# Side-chain replacements in an antibody Fv against ribosomal protein uL29

The target was large ribosomal subunit protein uL29 from Planctomycetota.

Target sequence: MKARELREMSTEQLEALLRETSEALFRLRIQKQTERLASPMEPRMKRRLIARIKTILNERARAEAQKQGA

Starting Fv, numbered sequentially along each chain: VH: EVQLLESGGGVVQPGGSLRLSCAASGFTFSSSAMNWVRQAPGRGLEWVSAIYSVRGITYYADSVKGRFTISRDNSKNTLYLQMNSLRAEDTAVYYCAKSQTFFVGGVIAVSPAYWGQGTLVTVSS VL: DIVMTQSPLSLPVTPGEPASISCRSSQSLQNSRGNSFLDWYLQKPGQSPQLLIYLASIRYSGVPDRFSGSGSGTDFTLKISRVEAEDVGVYYCMQNRKEPKTFGQGTRLEIK

Predicted structure:
């Protein structure tokens, strides 16, 4: 998912996506220990998505803190 | 079973303060977006504030910005609304609401789906 | 802020008859994929609001199929195919596209 598409999402939507993606990554790590993955690049792509979501959430947290502190 | 119970409402003079609480159970509170929504007597619903779970980002309606502060204590499963500089127009039943996440065909919707019974705040001289 | 406008504000109906409630937003509620972020709620007398519809057209769990939502962008409709006595209350649309979330004024559905 592209950064532009992520940035149109609400904070609620991003947090929901982050949780879902993190759970899916956890399940893939368990599956990797016991069976062959259908897509070897899938965990890497989920880690990248998680990192992008966290970057956007951190930016928004900083921006909202500045508005309320001002 | 999701349960939400608001408390802390009462009668207060203009310019006064109150703190509302919402006790939560039956779900993982720390991972849920939480909302305050109010309803003035005989009037419609007005969304007041939300606090989100990952970074604790908060949003407010313009009508309460600078006067109200939403917060949460995850160790007590409790949502708060600190209301300062109260005005007559803040008179309302205040509802606590938990958002539900829906995943539909790659689309994410997050909607207030569980609501408490409300607590009445009356601001009168 | 996105302004939500409902019509009618009062809706007397005969049991067994259909009912239709309109909701219009001052800005598009669509994202880049064309999904409209519009919820419908019912507040029965003496009760807290309950979610009926999300994403303009999807019924929430436990909502009877006589309720349907339609529309996109800025114009939305809630329909009840055959009104029952338990459907009495105030119906609200809410935009769930941008903070602050905003509600319509409400439509009071009553039995004639």
């Amino acid at each position: 998912m592209k950064a532009r598409e992520l940035r149109e999402m609400s904070t609620e939507q991003l947090e929901a996506l982050l949780r879902e993606t993190s759970e899916a990554l956890f399940r893939l790590r368990i599956q990797k220990q016991t069976e062959r993955l259908a897509s070897p690049m899938e965990p890497r792509m989920k880690r990248r998505l998680i990192a992008r979501i966290k970057t956007i959430l951190n930016e928004r947290a900083r921006a909202e803190a500045q508005k309320q502190g001002a | 079973e999701v349960q939400l119970l608001e408390s802390g409402g009462g009668v207060v003079q203009p310019g006064g303060s109150l703190r509302l609480s919402c006790a939560a159970s039956g779900f993982t509170f720390s991972s849920s977006a939480m909302n305050w929504v109010r309803q003035a007597p005989g009037r419609g619903l007005e969304w007041v504030s939300a606090i989100y779970s990952v970074r604790g980002i908060t949003y407010y309606a313009d009508s309460v910005k600078g006067r109200f502060t939403i917060s949460r204590d995850n160790s007590k499963n409790t949502l708060y609304l600190q209301m300062n500089s109260l005005r007559a127009e803040d008179t309302a039943v205040y509802y606590c609401a938990k958002s539900q996440t829906f995943f539909v065909g790659g689309v994410i919707a997050v909607s207030p789906a569980y609501w408490g019974q409300g607590t009445l705040v009356t601001v009168s001289s | 802020d996105i302004v939500m406008t409902q019509s009618p504000l009062s809706l007397p109906v005969t049991p067994g008859e259909p009912a239709s409630i309109s909701c219009r937003s001052s800005q598009s509620l669509q994202n880049s994929r064309g999904n409209s972020f519009l919820d419908w709620y019912l507040q029965k007398p003496g009760q807290s609001p309950q979610l009926l519809i999300y994403l303009a057209s999807i019924r929430y769990s436990g909502v009877p199929d006589r309720f349907s939502g339609s529309g996109s962008g800025t114009d939305f409709t809630l329909k009840i195919s055959r009104v029952e006595a338990e459907d009495v209350g105030v119906y609200y649309c809410m935009q769930n596209r941008k903070e602050p979330k905003t509600f319509g004024q409400g439509t009071r559905l009553e039995i004639k």

Every structure here was computed, so each effect on binding is a prediction and not a measurement.

## 1. Heavy-chain Y52Q

Given heavy-chain Y52Q, the Fv was predicted to bind about as before. In CDR-H2, glutamine kept tyrosine's packing against target T11 and E12 and added E15, suggesting that the ring was dispensable. Other contacts came and went, and the starting design remained the incumbent, the best so far.

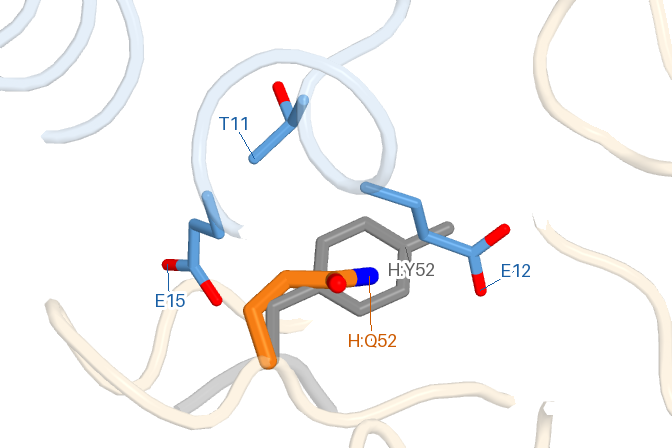
Heavy-chain Y52Q with target T11, E12 and E15, showing the old side chain in gray, the new in orange and the target residues in blue. The close-ups each come from a single predicted structure, whose polar contacts are dashed; the discussion ignores those that don't recur across predictions.

## 2. Light-chain R33K

The light-chain R33K variant, built from the incumbent, was modeled as neither stronger nor weaker. This CDR-L1 arginine had formed a salt bridge with target E5, whereas lysine found no lasting partner. The bridge apparently contributed little, and the incumbent stayed.

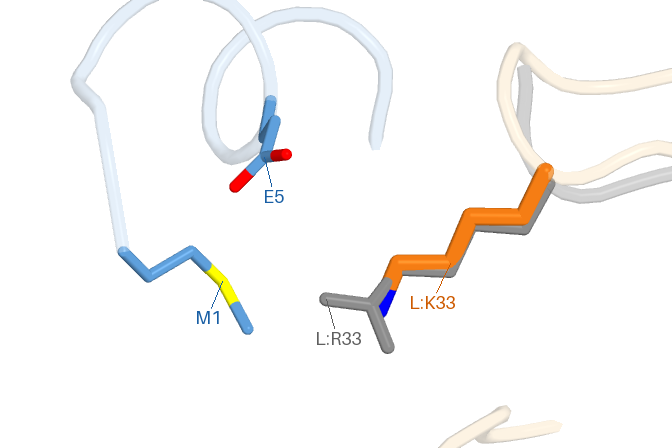
Light-chain R33K with target M1 and E5.

## 3. Light-chain K101H

Our model estimated that light-chain K101H boosted binding. In CDR-L3, a salt bridge to target E12 became a hydrogen bond, while heavy-chain R55 gained a backbone hydrogen bond to target E15. Burying lysine's charge is costly, so a largely neutral donor may have suited the site better. This variant became the incumbent.

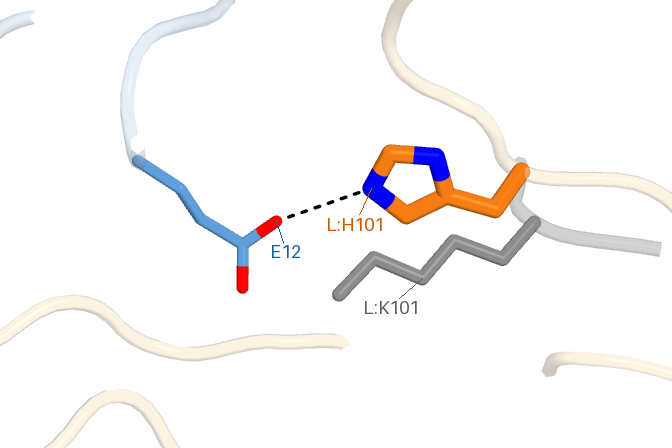
Light-chain K101H with target E12.

## 4. Heavy-chain R55T + light-chain N96Y

Heavy-chain R55T + light-chain N96Y was expected to weaken binding. In CDR-H2, threonine gave up arginine's hydrogen bond and packing with target N58, instead adding a bond to target E15 and touching L57. The CDR-L3 tyrosine, like the asparagine before it, only grazed the target. Losing target N58 may have mattered, but neither replacement was tested alone.

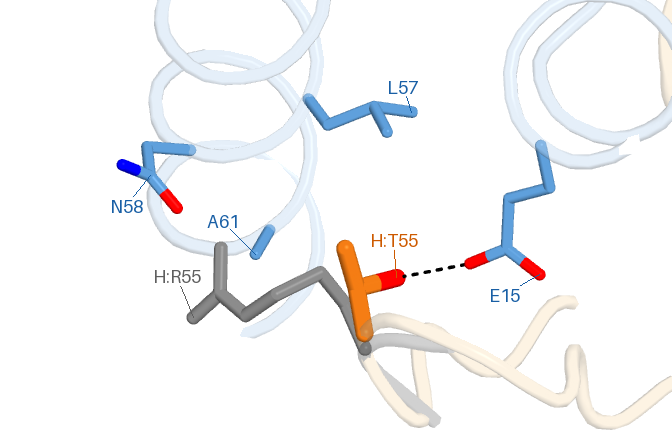
Heavy-chain R55T with target E15, L57, N58 and A61.

## 5. Heavy-chain S99Y + I108Q

What heavy-chain S99Y + I108Q did to predicted binding was weaken it greatly. In CDR-H3, the serine had hydrogen-bonded to target E12, and the isoleucine had rested against target Q13, A16 and L17. The variant could not be placed reliably on the target, so no new contacts explained the loss.

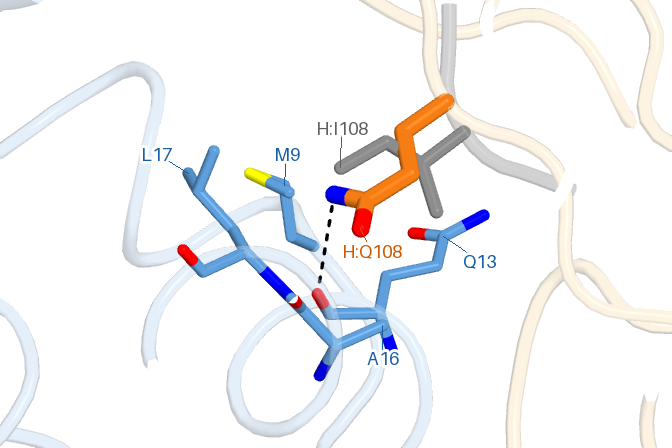
Heavy-chain I108Q with target M9, Q13, A16 and L17.

## 6. Heavy-chain S53I + I57Q

Given heavy-chain S53I + I57Q, both in CDR-H2, the Fv was predicted to bind far worse. Position 53 lost its side-chain hydrogen bonds to target E15 and R19. Heavy-chain I57 had covered target T11, L57, R60, A61 and E64, of which glutamine kept only A61. A polar amide plausibly suited that packing site poorly, though the two effects were not separated.

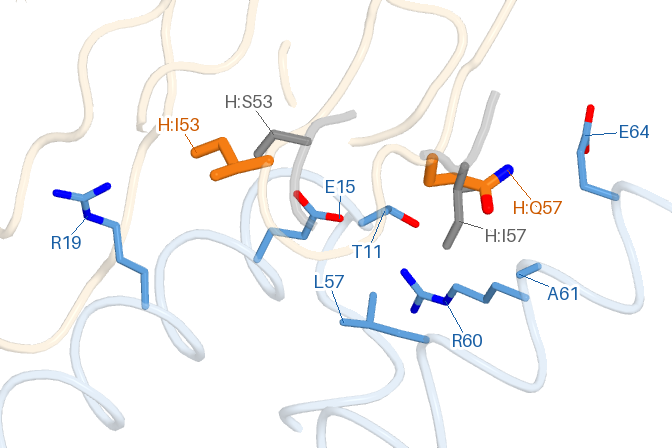
Heavy-chain S53I + I57Q with target T11, E15, R19, L57, R60, A61 and E64.

## 7. Heavy-chain S31D

The heavy-chain S31D variant was computed to bind about as well as the incumbent. In CDR-H1, aspartate turned a glancing contact with target R19 into packing and a salt bridge. Competition from water, or packing lost elsewhere, may have offset the gain, and the replacement was not kept.

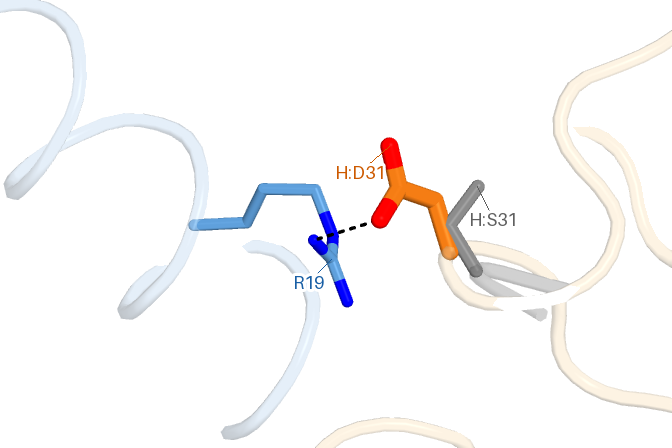
Heavy-chain S31D with target R19.

## 8. Heavy-chain S99E

Our model estimated that heavy-chain S99E diminished binding. Serine had donated a hydrogen bond to target E12, whereas glutamate set a second negative charge beside it. Repulsion was the likely cause, perhaps compounded by the larger side chain.

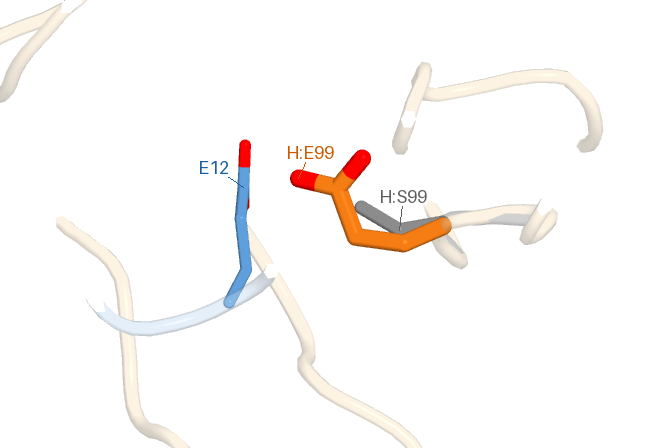
Heavy-chain S99E with target E12.

## 9. Heavy-chain A33Y

Heavy-chain A33Y was expected to weaken binding sharply. The CDR-H1 alanine had fitted against target E12, yet the much larger tyrosine scarcely touched it. Heavy-chain S53 also lost its hydrogen bonds to target E15 and R19. The ring probably lacked room and shifted the surrounding interface.

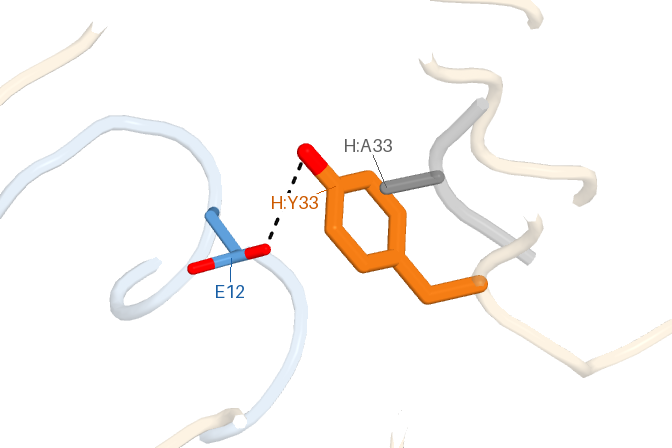
Heavy-chain A33Y with target E12.

## 10. Heavy-chain S53P + F103R

What heavy-chain S53P + F103R did to predicted binding was strengthen it. Proline surrendered serine's hydrogen bonds to target E15 and R19. In CDR-H3, arginine preserved phenylalanine's packing against target E20 and added a salt bridge to it. The charge pairing could have helped, as could a stiffer CDR-H2, but neither was isolated. Both replacements joined light-chain K101H in the incumbent.

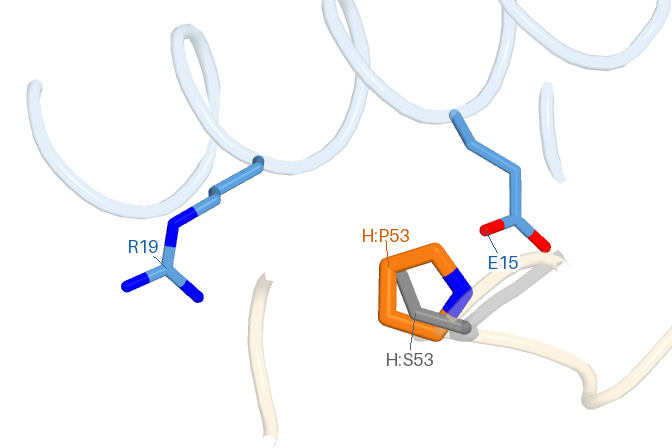
Heavy-chain S53P with target E15 and R19.

## 11. Heavy-chain A33L + T58N

Given heavy-chain A33L + T58N, the Fv was predicted to bind much worse. Leucine still lay against target E12, but the CDR-H2 asparagine lost threonine's hydrogen bonds to target Q68, and neighboring heavy-chain residues lost packing with target L57, E64 and Q68. Crowding by leucine, a loosened CDR-H2 or both could have been responsible.

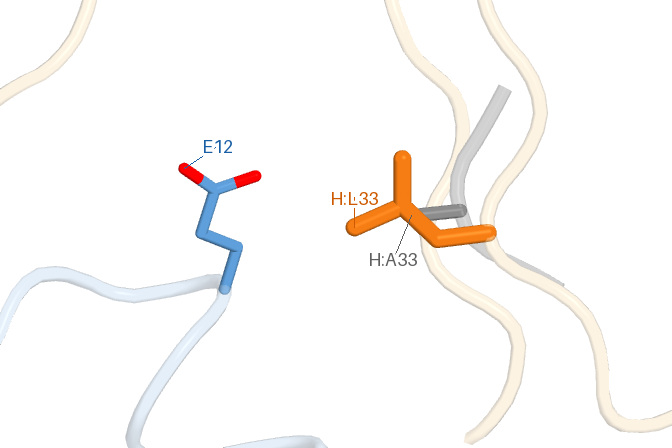
Heavy-chain A33L with target E12.

## 12. Light-chain H101Y

The light-chain H101Y variant, built from the incumbent, was modeled as the stronger binder and took its place. Tyrosine hydrogen-bonded to target E12 just as histidine had, so the contacts did not explain the gain. Its hydroxyl may simply have been better positioned.

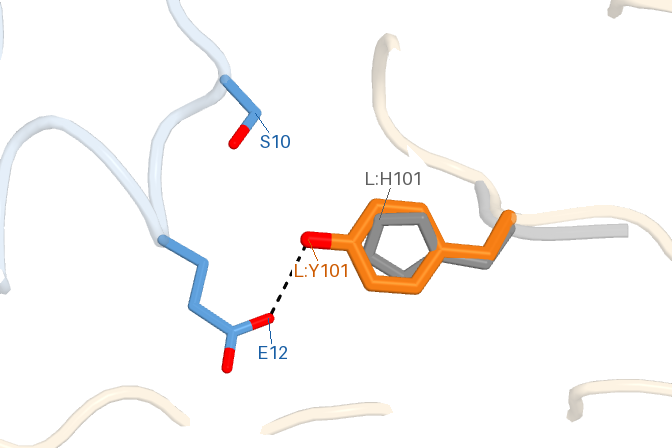
Light-chain H101Y with target S10 and E12.

## 13. Heavy-chain T101N + light-chain S32R

Our model estimated that heavy-chain T101N + light-chain S32R left binding about the same. The CDR-H3 position only brushed target A16, before and after. In CDR-L1, arginine exchanged serine's hydrogen bonds to target E8 for a salt bridge and touched target E5. However, it approached the positive target R4, and light-chain R97 lost its own bridge to target E8. These changes seemingly canceled, and the incumbent stayed.

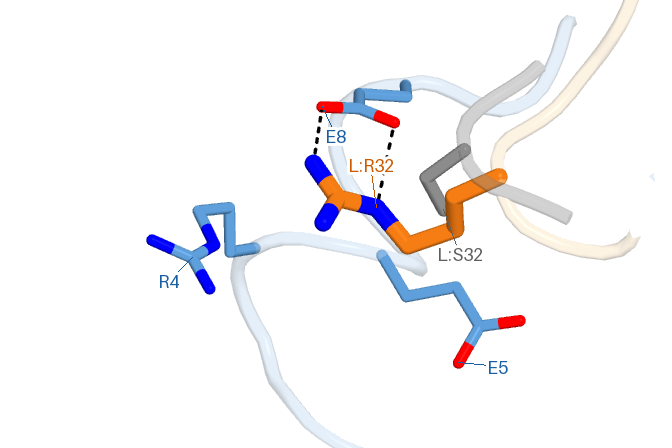
Light-chain S32R with target R4, E5 and E8.

## 14. Heavy-chain I57P + light-chain F37L

Heavy-chain I57P + light-chain F37L was expected to weaken binding severely. Proline touched target T11 and E15 but abandoned L57 and A61, while the CDR-L1 leucine hardly reached target Q13, where phenylalanine had packed. Heavy-chain R55 also came near the like-charged target K54. As in variant 6, removing the isoleucine accompanied a large loss, but a second replacement obscured the cause.

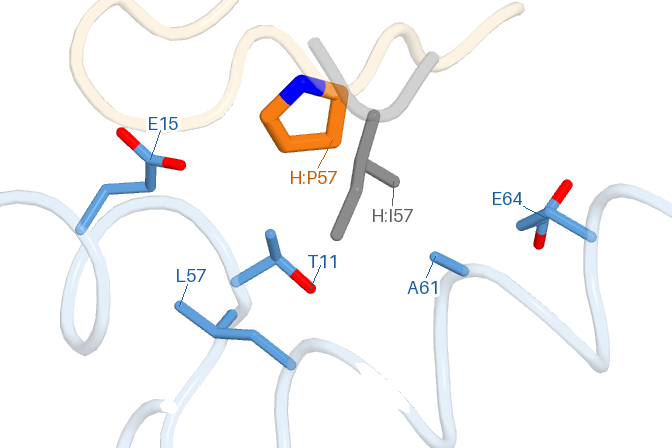
Heavy-chain I57P with target T11, E15, L57, A61 and E64.

## 15. Light-chain N31G

What light-chain N31G did to predicted binding was leave it essentially unchanged. This CDR-L1 asparagine had only skimmed target E8, and glycine made no stable contact. Neighboring light-chain S32 switched its hydrogen bonding from target E8 to E5, suggesting an adaptable edge. The replacement was not carried forward.

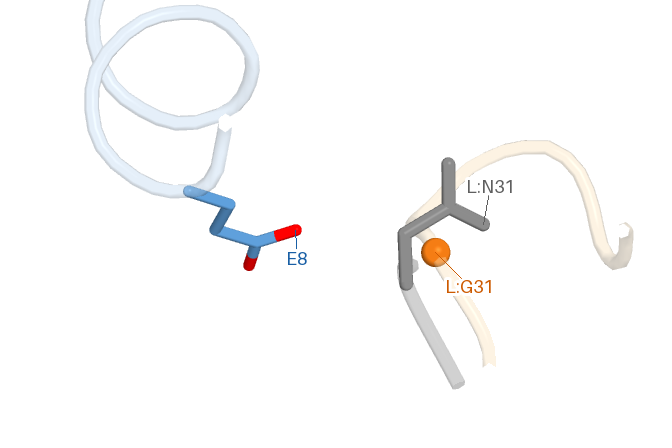
Light-chain N31G with target E8.

## 16. Heavy-chain A33N

Given heavy-chain A33N, the Fv was predicted to bind worse. Asparagine retained the packing against target E12 and even added a hydrogen bond, so the contacts alone did not explain the decline. Taken with the tyrosine and leucine variants, it suggested a space too tight for much more than alanine.

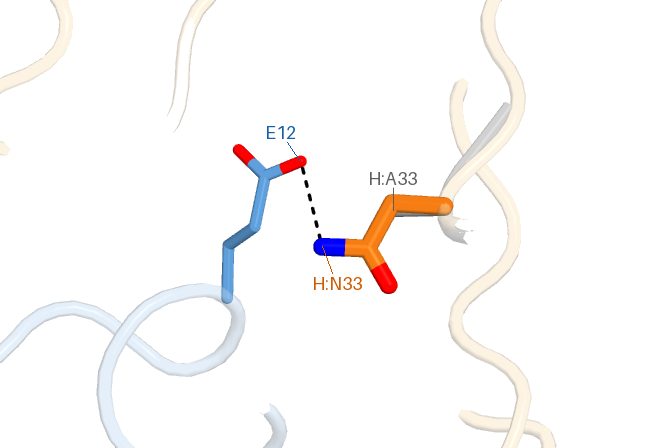
Heavy-chain A33N with target E12.

## What the predictions favored

The best design was variant 12, carrying heavy-chain S53P + F103R and light-chain K101Y relative to the start. It was predicted to bind far better than the starting Fv.

Final Fv: VH: EVQLLESGGGVVQPGGSLRLSCAASGFTFSSSAMNWVRQAPGRGLEWVSAIYPVRGITYYADSVKGRFTISRDNSKNTLYLQMNSLRAEDTAVYYCAKSQTFRVGGVIAVSPAYWGQGTLVTVSS VL: DIVMTQSPLSLPVTPGEPASISCRSSQSLQNSRGNSFLDWYLQKPGQSPQLLIYLASIRYSGVPDRFSGSGSGTDFTLKISRVEAEDVGVYYCMQNRKEPYTFGQGTRLEIK

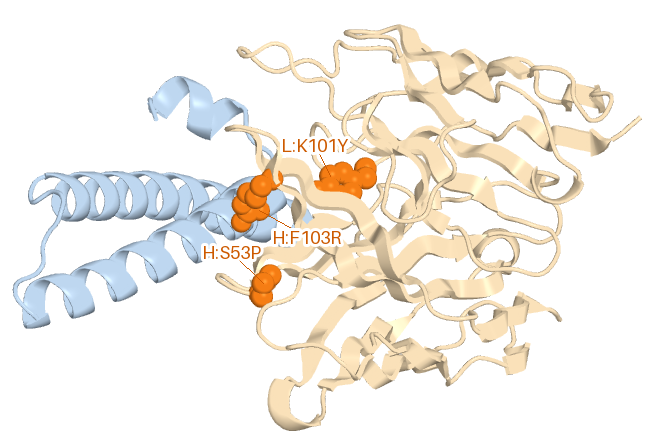
The whole final complex, with the target in pale blue, the binder in pale orange and the side chains that differ from the start as orange spheres.

The clearest preferences surrounded target E12. There the predictions favored a small alanine at heavy-chain 33, a small donor such as serine at heavy-chain 99, and a neutral donor at light-chain 101, where tyrosine surpassed histidine and histidine surpassed lysine.

Evidence elsewhere came mostly from paired replacements and was less certain. In the heavy chain, it favored arginine at 103 facing target E20 together with proline at 53, hydrophobic I57 against target T11, L57 and A61, and hydrogen bonds from R55 and T58 to target N58 and Q68, respectively. It also supported keeping nonpolar heavy-chain I108 over target A16 and L17, and aromatic light-chain F37 against target Q13.

The predictions argued against bulk or negative charge beside target E12 at heavy-chain 33 and 99, and against disturbing the CDR-H2 packing. New salt bridges to target R19 or E8 brought no predicted benefit, so an added contact was not in itself an improvement.